Minibinder mutations against a CheW-like domain

The binder covered a largely hydrophobic surface on the target, a CheW-like domain-containing protein from unclassified candidate division NC10. There, a helix beginning at a pair of prolines lay beside strands that presented valine and leucine side chains. All structures and binding outcomes described here came from computation, and nothing was measured.

Target sequence: MMADPLALEVLCFRLGGILWGIEAEQVDRIARPEETLDDPLLDPARVLGVAPRDSTSGQRLLLRPGAARVVLPVDEILDLVSLSTNDLAALPPLIAGALPDERIWGVGKMGDEVLLLLDVATLCGAKTQAGDMAGREEG

Starting sequence of the 65-residue minibinder: MRRKLSKFMTKEELDRLIYLVYKNFSPGEAERFLEQAYEEVKAAEDPDFYTKTVLTLLEKPDQSN

In silico complex, binder last:
């Protein structure tokens, strides 16, 4: 039997001092060190608002939210965890209302730590940053 | 408002929350944010986890990138 249908398998990683999670189904694999990759690169600063600590020694995730593959640089890949319904929560409403989309769709409780859950399909739609029309001319 | 929030979080958490909110929002927006945070933390099943979640989402990398 696969995991409980109510449980979520999540790959955990650190990026910008924050703990993040991506459903295992959206993860293709971990890139090998020094591997040459032609897939588009997601810039964490643009899509998540975080800066990697030092990306020269970081790791890279290959993500597959659909037919396309993308690369996300991260600081450290930690573990694959199974989160039950009791470990999952919606974003606080005050935060959810301030976000432009559903790229962060929930939170996980991992011991004493908060895990921010990402939707990679939404990240891929946001990777180009659609902010150049806002406030440029008319403000 | 600080007095109300102090019922649900430590002094360190409250000081951090106030700092981050005023760092990220204008003063008027910050006040509304804190008022809403009070109502949400008061209603939360796990106020400590709620507080950690909000602080994590407001947290930014330091200015040096």
């Amino acid at each position: 039997m696969m995991a409980d249908p109510l449980a979520l398998e999540v790959l955990c990683f650190r990026l910008g001092g924050i703990l993040w999670g991506i459903e295992a189904e959206q993860v293709d694999r971990i890139a090998r060190p020094e591997e040459t990759l032609d897939d588009p690169l997601l810039d964490p600063a643009r899509v998540l608002g975080v800066a990697p600590r030092d990306s020269t020694s970081g790791q890279r995730l290959l993500l597959r939210p659909g037919a396309a593959r993308v690369v996300l640089p991260v600081d450290e890949i930690l573990d694959l965890v199974s989160l039950s319904t009791n470990d999952l929560a919606a974003l606080p409403p005050l935060i959810a209302g301030a976000l432009p989309d559903e790229r962060i769709w929930g939170v996980g409780k991992m011991g004493d730590e908060v895990l921010l859950l990402l939707d990679v399909a939404t990240l891929c739609g946001a990777k180009t940053q659609a902010g150049d029309m806002a406030g440029r001319e008319e403000g | 408002m600080r007095r109300k929030l102090s019922k649900f979080m430590t002094k360190e958490e409250l000081d951090r929350l106030i700092y981050l909110v005023y760092k990220n929002f204008s003063p008027g927006e910050a006040e509304r944010f804190l008022e809403q945070a009070y109502e949400e933390v008061k209603a939360a099943e796990d106020p400590d986890f709620y507080t950690k979640t909000v602080l994590t989402l407001l947290e930014k990398p330091d200015q040096s990138n």

In the starting model, F33, Q36 and E40 of binder helix 3 gathered around target L94. Binder helix 4 lay across target P92, V107, V114 and L116, while binder D46, in the connecting loop, formed a salt bridge with target K109.

1. The first variant, E40M, replaced a helix 3 glutamate that rested against target P93 and L94 and hydrogen-bonded to the L94 backbone. With this mutation, the binder ended up binding worse in the prediction. It could not be placed with confidence, plausibly because a methionine side chain cannot reproduce that hydrogen bond.

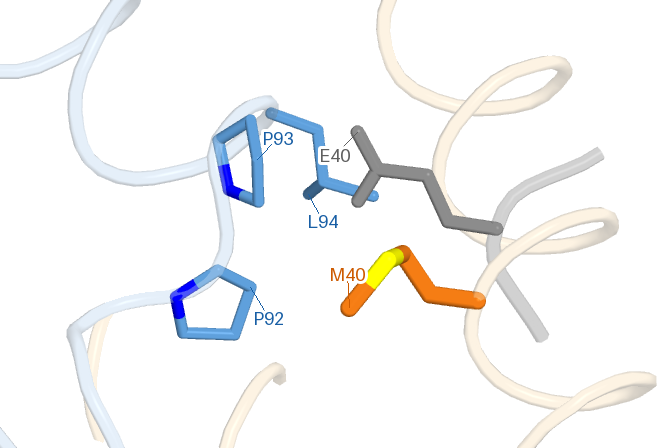
E40M near target P92, P93 and L94, with the old side chain in gray, the new one in orange and target residues in blue. The close-ups each come from a single predicted structure, whose polar contacts are dashed; the discussion ignores those that don't recur across predictions.

2. Y50R changed a helix 4 tyrosine that lay against target P92. Incorporating it was predicted to reduce affinity sharply. No reliable pose emerged. Aromatic rings sit well on proline, and a flexible, charged arginine was probably a poor substitute.

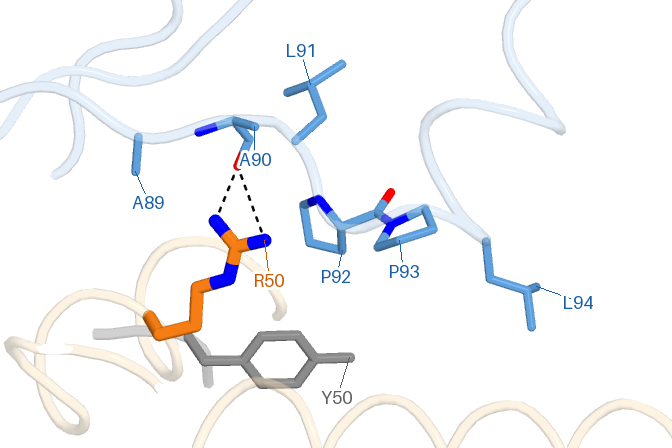
Y50R beside the target segment from A89 to L94.

3. L58H altered a helix 4 leucine that only grazed target I95. The computed call was that binding went down. The model gave no dependable placement, and so light an original contact did little to explain the loss.

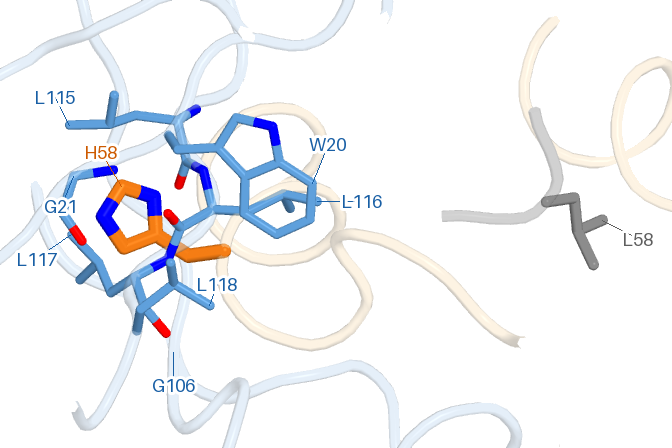
L58H superposed on the earlier pose, with target residues including W20, G106 and L116.

4. L57N put a small amide in place of a helix 4 leucine touching target L91, I95 and L116. Against the working design, still the starting sequence, it was predicted to make a far better binder, and it was carried forward. N57 kept only target I95, and binder V54 left target P92, but binder F25 gained target A98 and L99, and binder F33 also reached A98. Removing the branched leucine may have let the binder settle better against the target helix.

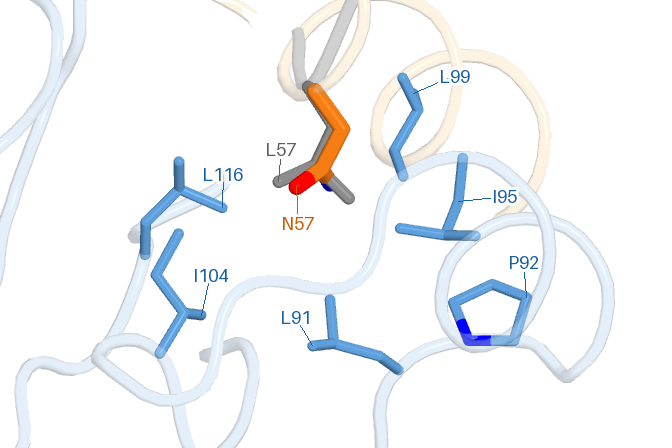
L57N among target L91, I95, L99, I104 and L116.

5. T53I changed a helix 4 threonine lying on target P92 and V107. As for predicted binding, the variant ended up about where the working design was, and it was not kept. Isoleucine added target V114 while binder F49 lost target G108, changes that may have offset each other.

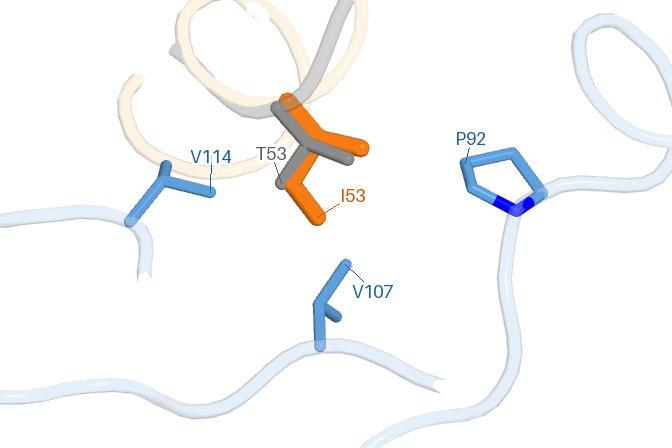
T53I with target P92, V107 and V114.

6. E40R reversed the charge of the glutamate seated on target P93 and L94. Introducing it was expected to cut affinity greatly, and the binding mode became uncertain. Those target residues began a helix, where exposed backbone amides generally favor a carboxylate, so arginine probably offered the opposite of what suited the site.

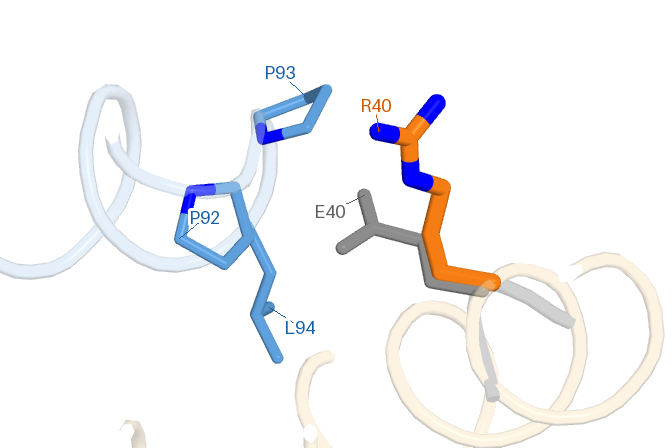
E40R superposed on the earlier pose, beside target P92, P93 and L94.

7. E40S and K60R came together. Binder E40 had held the target L94 backbone, while binder K60, on helix 4, touched target I18, W20, I104 and L116 and paired with D101, close to the like-charged R103. The prediction for the pair was that binding fell steeply. S40 made no stable contact. R60 kept the salt bridge but lost target W20 and I104, and binder L58 came off target L99. The other position 40 variants made the missing glutamate a likely cause, although neither mutation was tested alone.

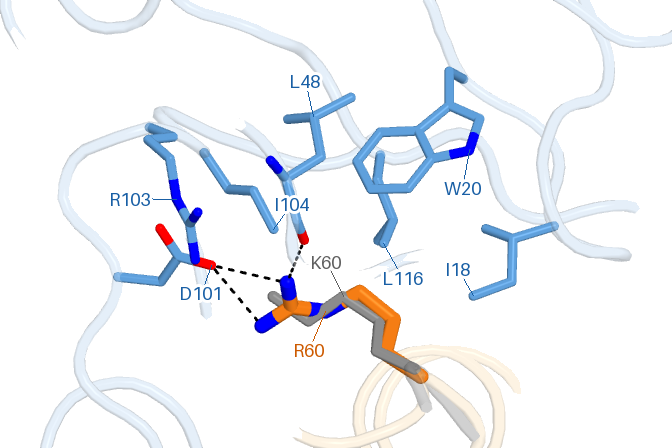
K60R with target I18, W20, D101, R103, I104 and L116.

8. S64A removed a hydroxyl near the binder's C-terminus, where the serine had no lasting contact with the target. Compared with the working design, predicted binding was essentially unchanged, and serine stayed. Alanine found no stable partner either, which probably explained the indifference.

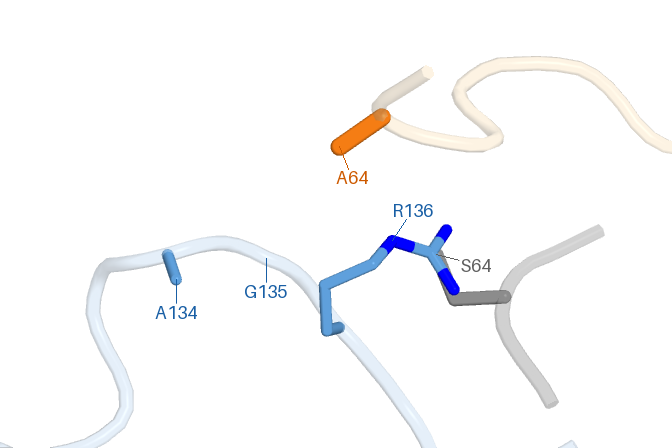
S64A with the old binder superposed on the new pose, showing target A134, G135 and R136.

9. F49L replaced a helix 4 ring that spanned target V107, G108, K109 and V114. With leucine there, the modelled binder ended up binding far worse. L49 reached only V107, and although binder K52 picked up target V114, binder F25 and F33 both lost target A98, with F25 also losing L99. The broad ring seemed to cover the strands and help position the rest of the binder.

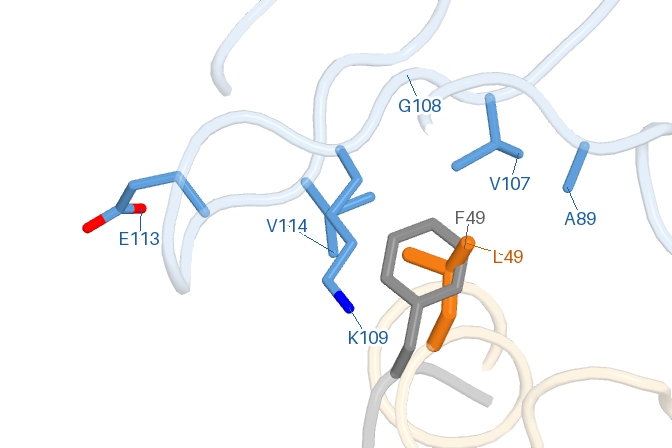
F49L with target V107, G108, K109 and V114.

10. Y50N exchanged the tyrosine on target P92 for asparagine. Incorporating it was predicted to lower affinity substantially, and no trustworthy pose was found. With both a long charged residue and a short neutral one faring badly, loss of the ring was the likely common cause.

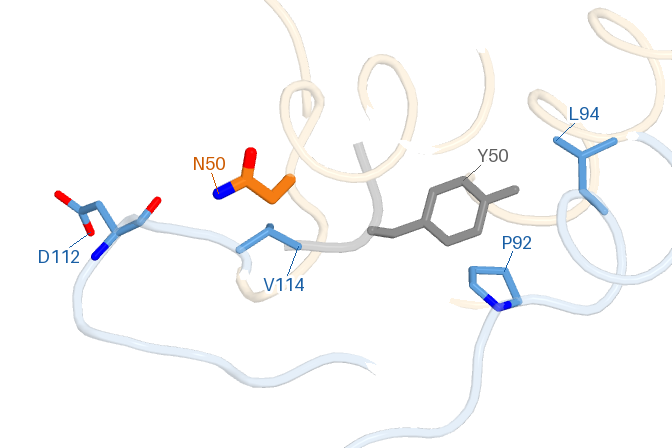
Y50N superposed on the earlier pose, with target P92, L94, D112 and V114.

11. E59Q neutralized a helix 4 glutamate that just brushed target I18. Here the computed call was a large drop in binding. Q59 held no persistent contact and the pose shifted, separating binder F25, T53 and P61 from target A98, V107 and V50, respectively. The charge may have helped orient the binder, but the local contacts did not show how.

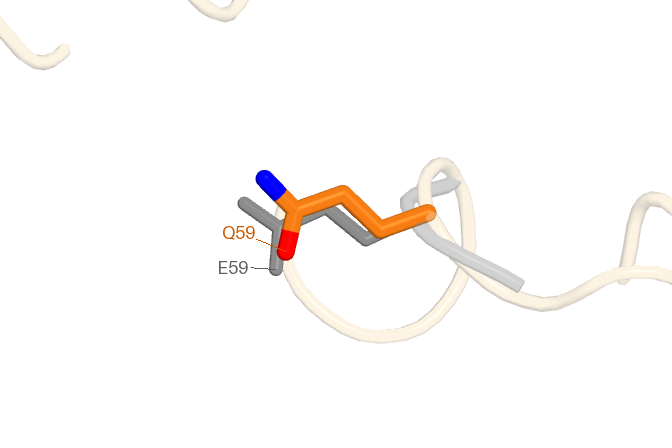
E59Q with the old binder superposed on the new pose and no target residue near enough to draw.

12. T53I and N57M were combined, replacing the threonine on target P92 and V107 and the asparagine on target I95. Against the working design, the pair was predicted to give a better binder, and both were kept. I53 added target V114, and M57 reached target L91, I95, I104 and L116. Since T53I alone had been neutral, the gain probably came from methionine, perhaps in cooperation with I53. Its flexible, unbranched chain may have fitted this hydrophobic patch in a way the original leucine could not.

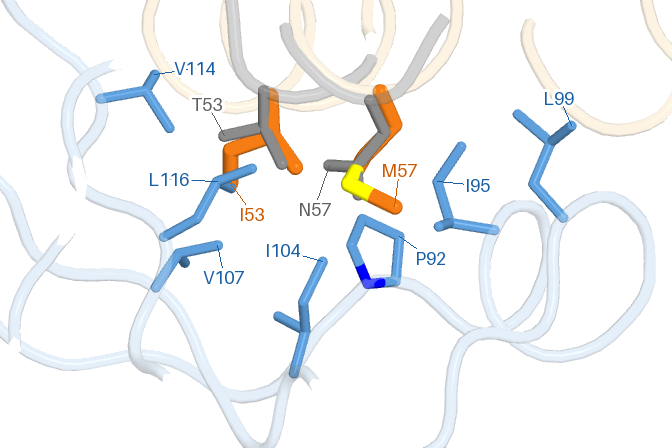
T53I and N57M with target P92, I95, I104, V107, V114 and L116.

13. S64A was tried on the new working design, whose serine still lacked a stable target contact. As for this variant, it ended up with about the same predicted binding and was set aside. Alanine skimmed target A45 and G49, and binder K52 hydrogen-bonded to the target D112 backbone, but these additions apparently counted for little.

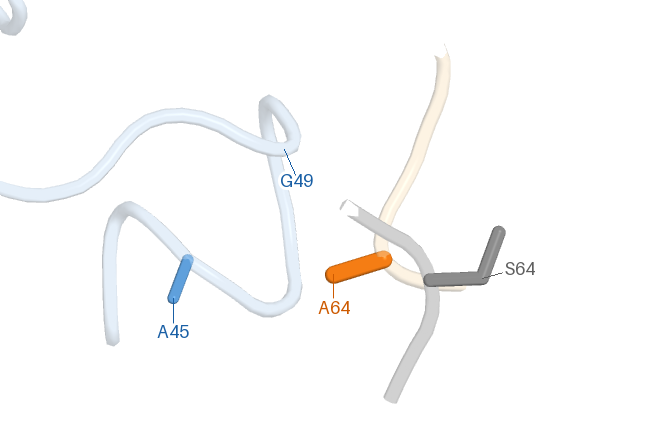
S64A near target A45 and G49.

14. E40I placed a branched hydrophobe where glutamate met target P93 and the L94 backbone. Incorporating it was expected to weaken affinity severely, and the binder could not be docked with any certainty. Hydrophobic bulk again seemed unable to stand in for the hydrogen bond.

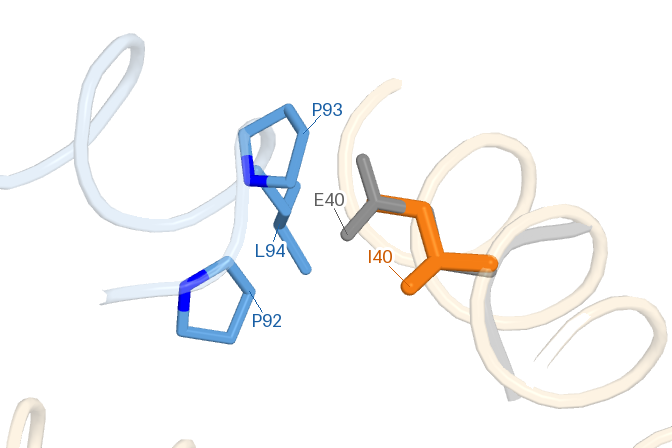
E40I superposed on the earlier pose, beside target P92, P93 and L94.

15. I53Y enlarged the residue lying on target P92, V107 and V114. The model's call was that binding went far down. Tyrosine kept those partners and added target L91, I95 and L116, and binder K52 bonded to the target D112 backbone, but binder M57 lost target L91. The ring may have crowded the methionine or buried its hydroxyl unfavorably, despite touching more of the target.

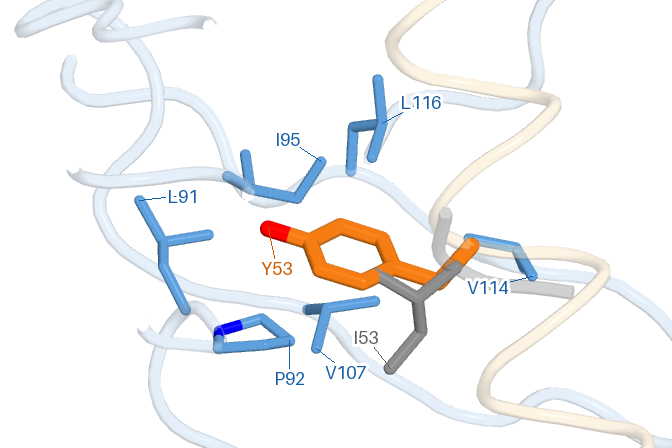
I53Y among target L91, P92, I95, V107, V114 and L116.

16. E35Q neutralized a helix 3 glutamate that did not consistently touch the target. Relative to the working design, it was predicted to leave binding about the same, and it was not retained. Glutamine also stayed out of contact, suggesting that this charge mattered little.

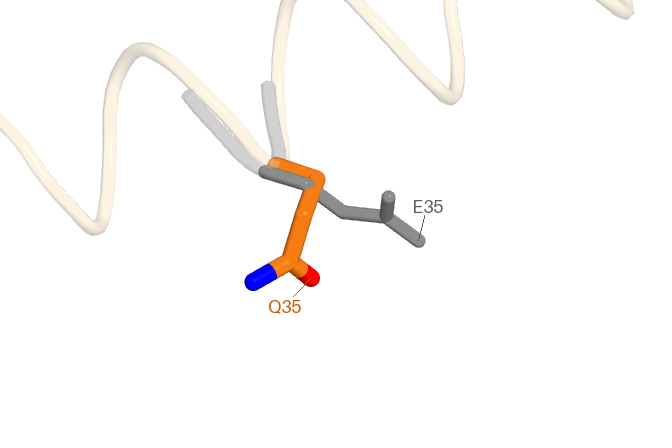
E35Q, with no target residue near enough to draw.

17. P61Y replaced a helix 4 proline resting on target V50. With this mutation, the binder ended up binding better in the prediction, and the tyrosine was kept. Y61 lay against target L99 instead. Binder F33 also gained L99, binder V54 met target L94, and binder K60 hydrogen-bonded to the target L48 backbone, while binder F25 lost target A98. Both the new ring contact and a more regular helix without proline could have contributed.

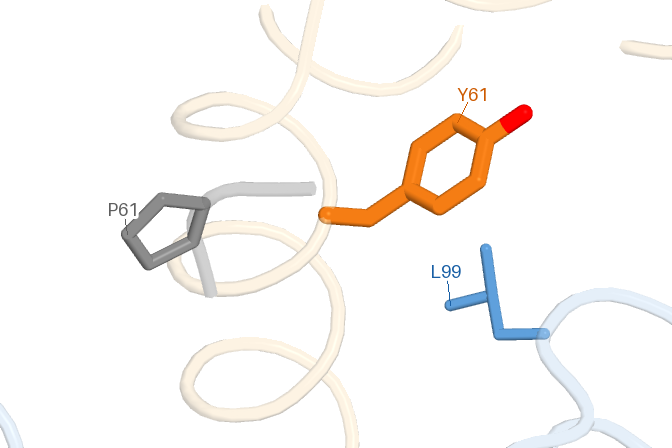
P61Y with the old binder superposed on the new pose, showing target L99.

The best design overall carried T53I, L57M (by way of asparagine) and P61Y. It had a confidently modelled interface and was predicted to bind far better than the start.

Final sequence: MRRKLSKFMTKEELDRLIYLVYKNFSPGEAERFLEQAYEEVKAAEDPDFYTKIVLTMLEKYDQSN

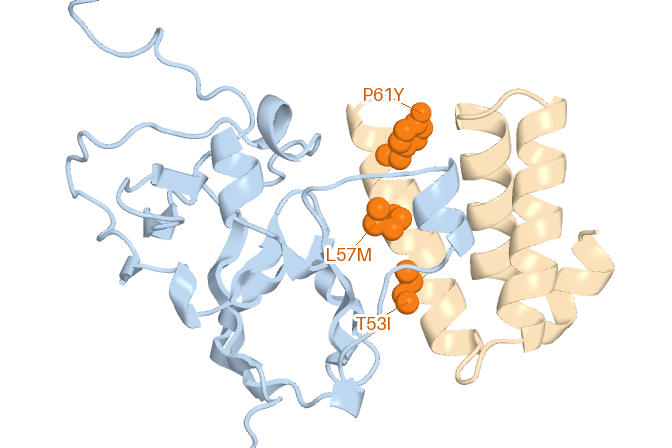
The final complex, with the target in pale blue, the binder in pale orange and side chains that differ from the start as orange spheres.

For this target, the predictions favored a hydrophobic binder face with a well-placed polar anchor: glutamate at position 40, bonded to the target L94 backbone. They favored aromatic rings at binder position 49 over target V107 and V114, at 50 against target P92, and at 61 against target L99. In between, the preferred arrangement was a modest isoleucine at 53 beside a flexible methionine at 57, reaching toward target I104 and L116. Salt bridges from binder D46 and K60 to target K109 and D101 flanked this face, though neither was tested in isolation.

The predictions argued against replacing binder E40, removing the rings at 49 or 50, putting tyrosine at 53 or histidine at 58, and neutralizing E59, whereas conservative changes at 35 and 64 were tolerated. Throughout, they appeared to favor a side chain that fitted over one that simply touched more of the target.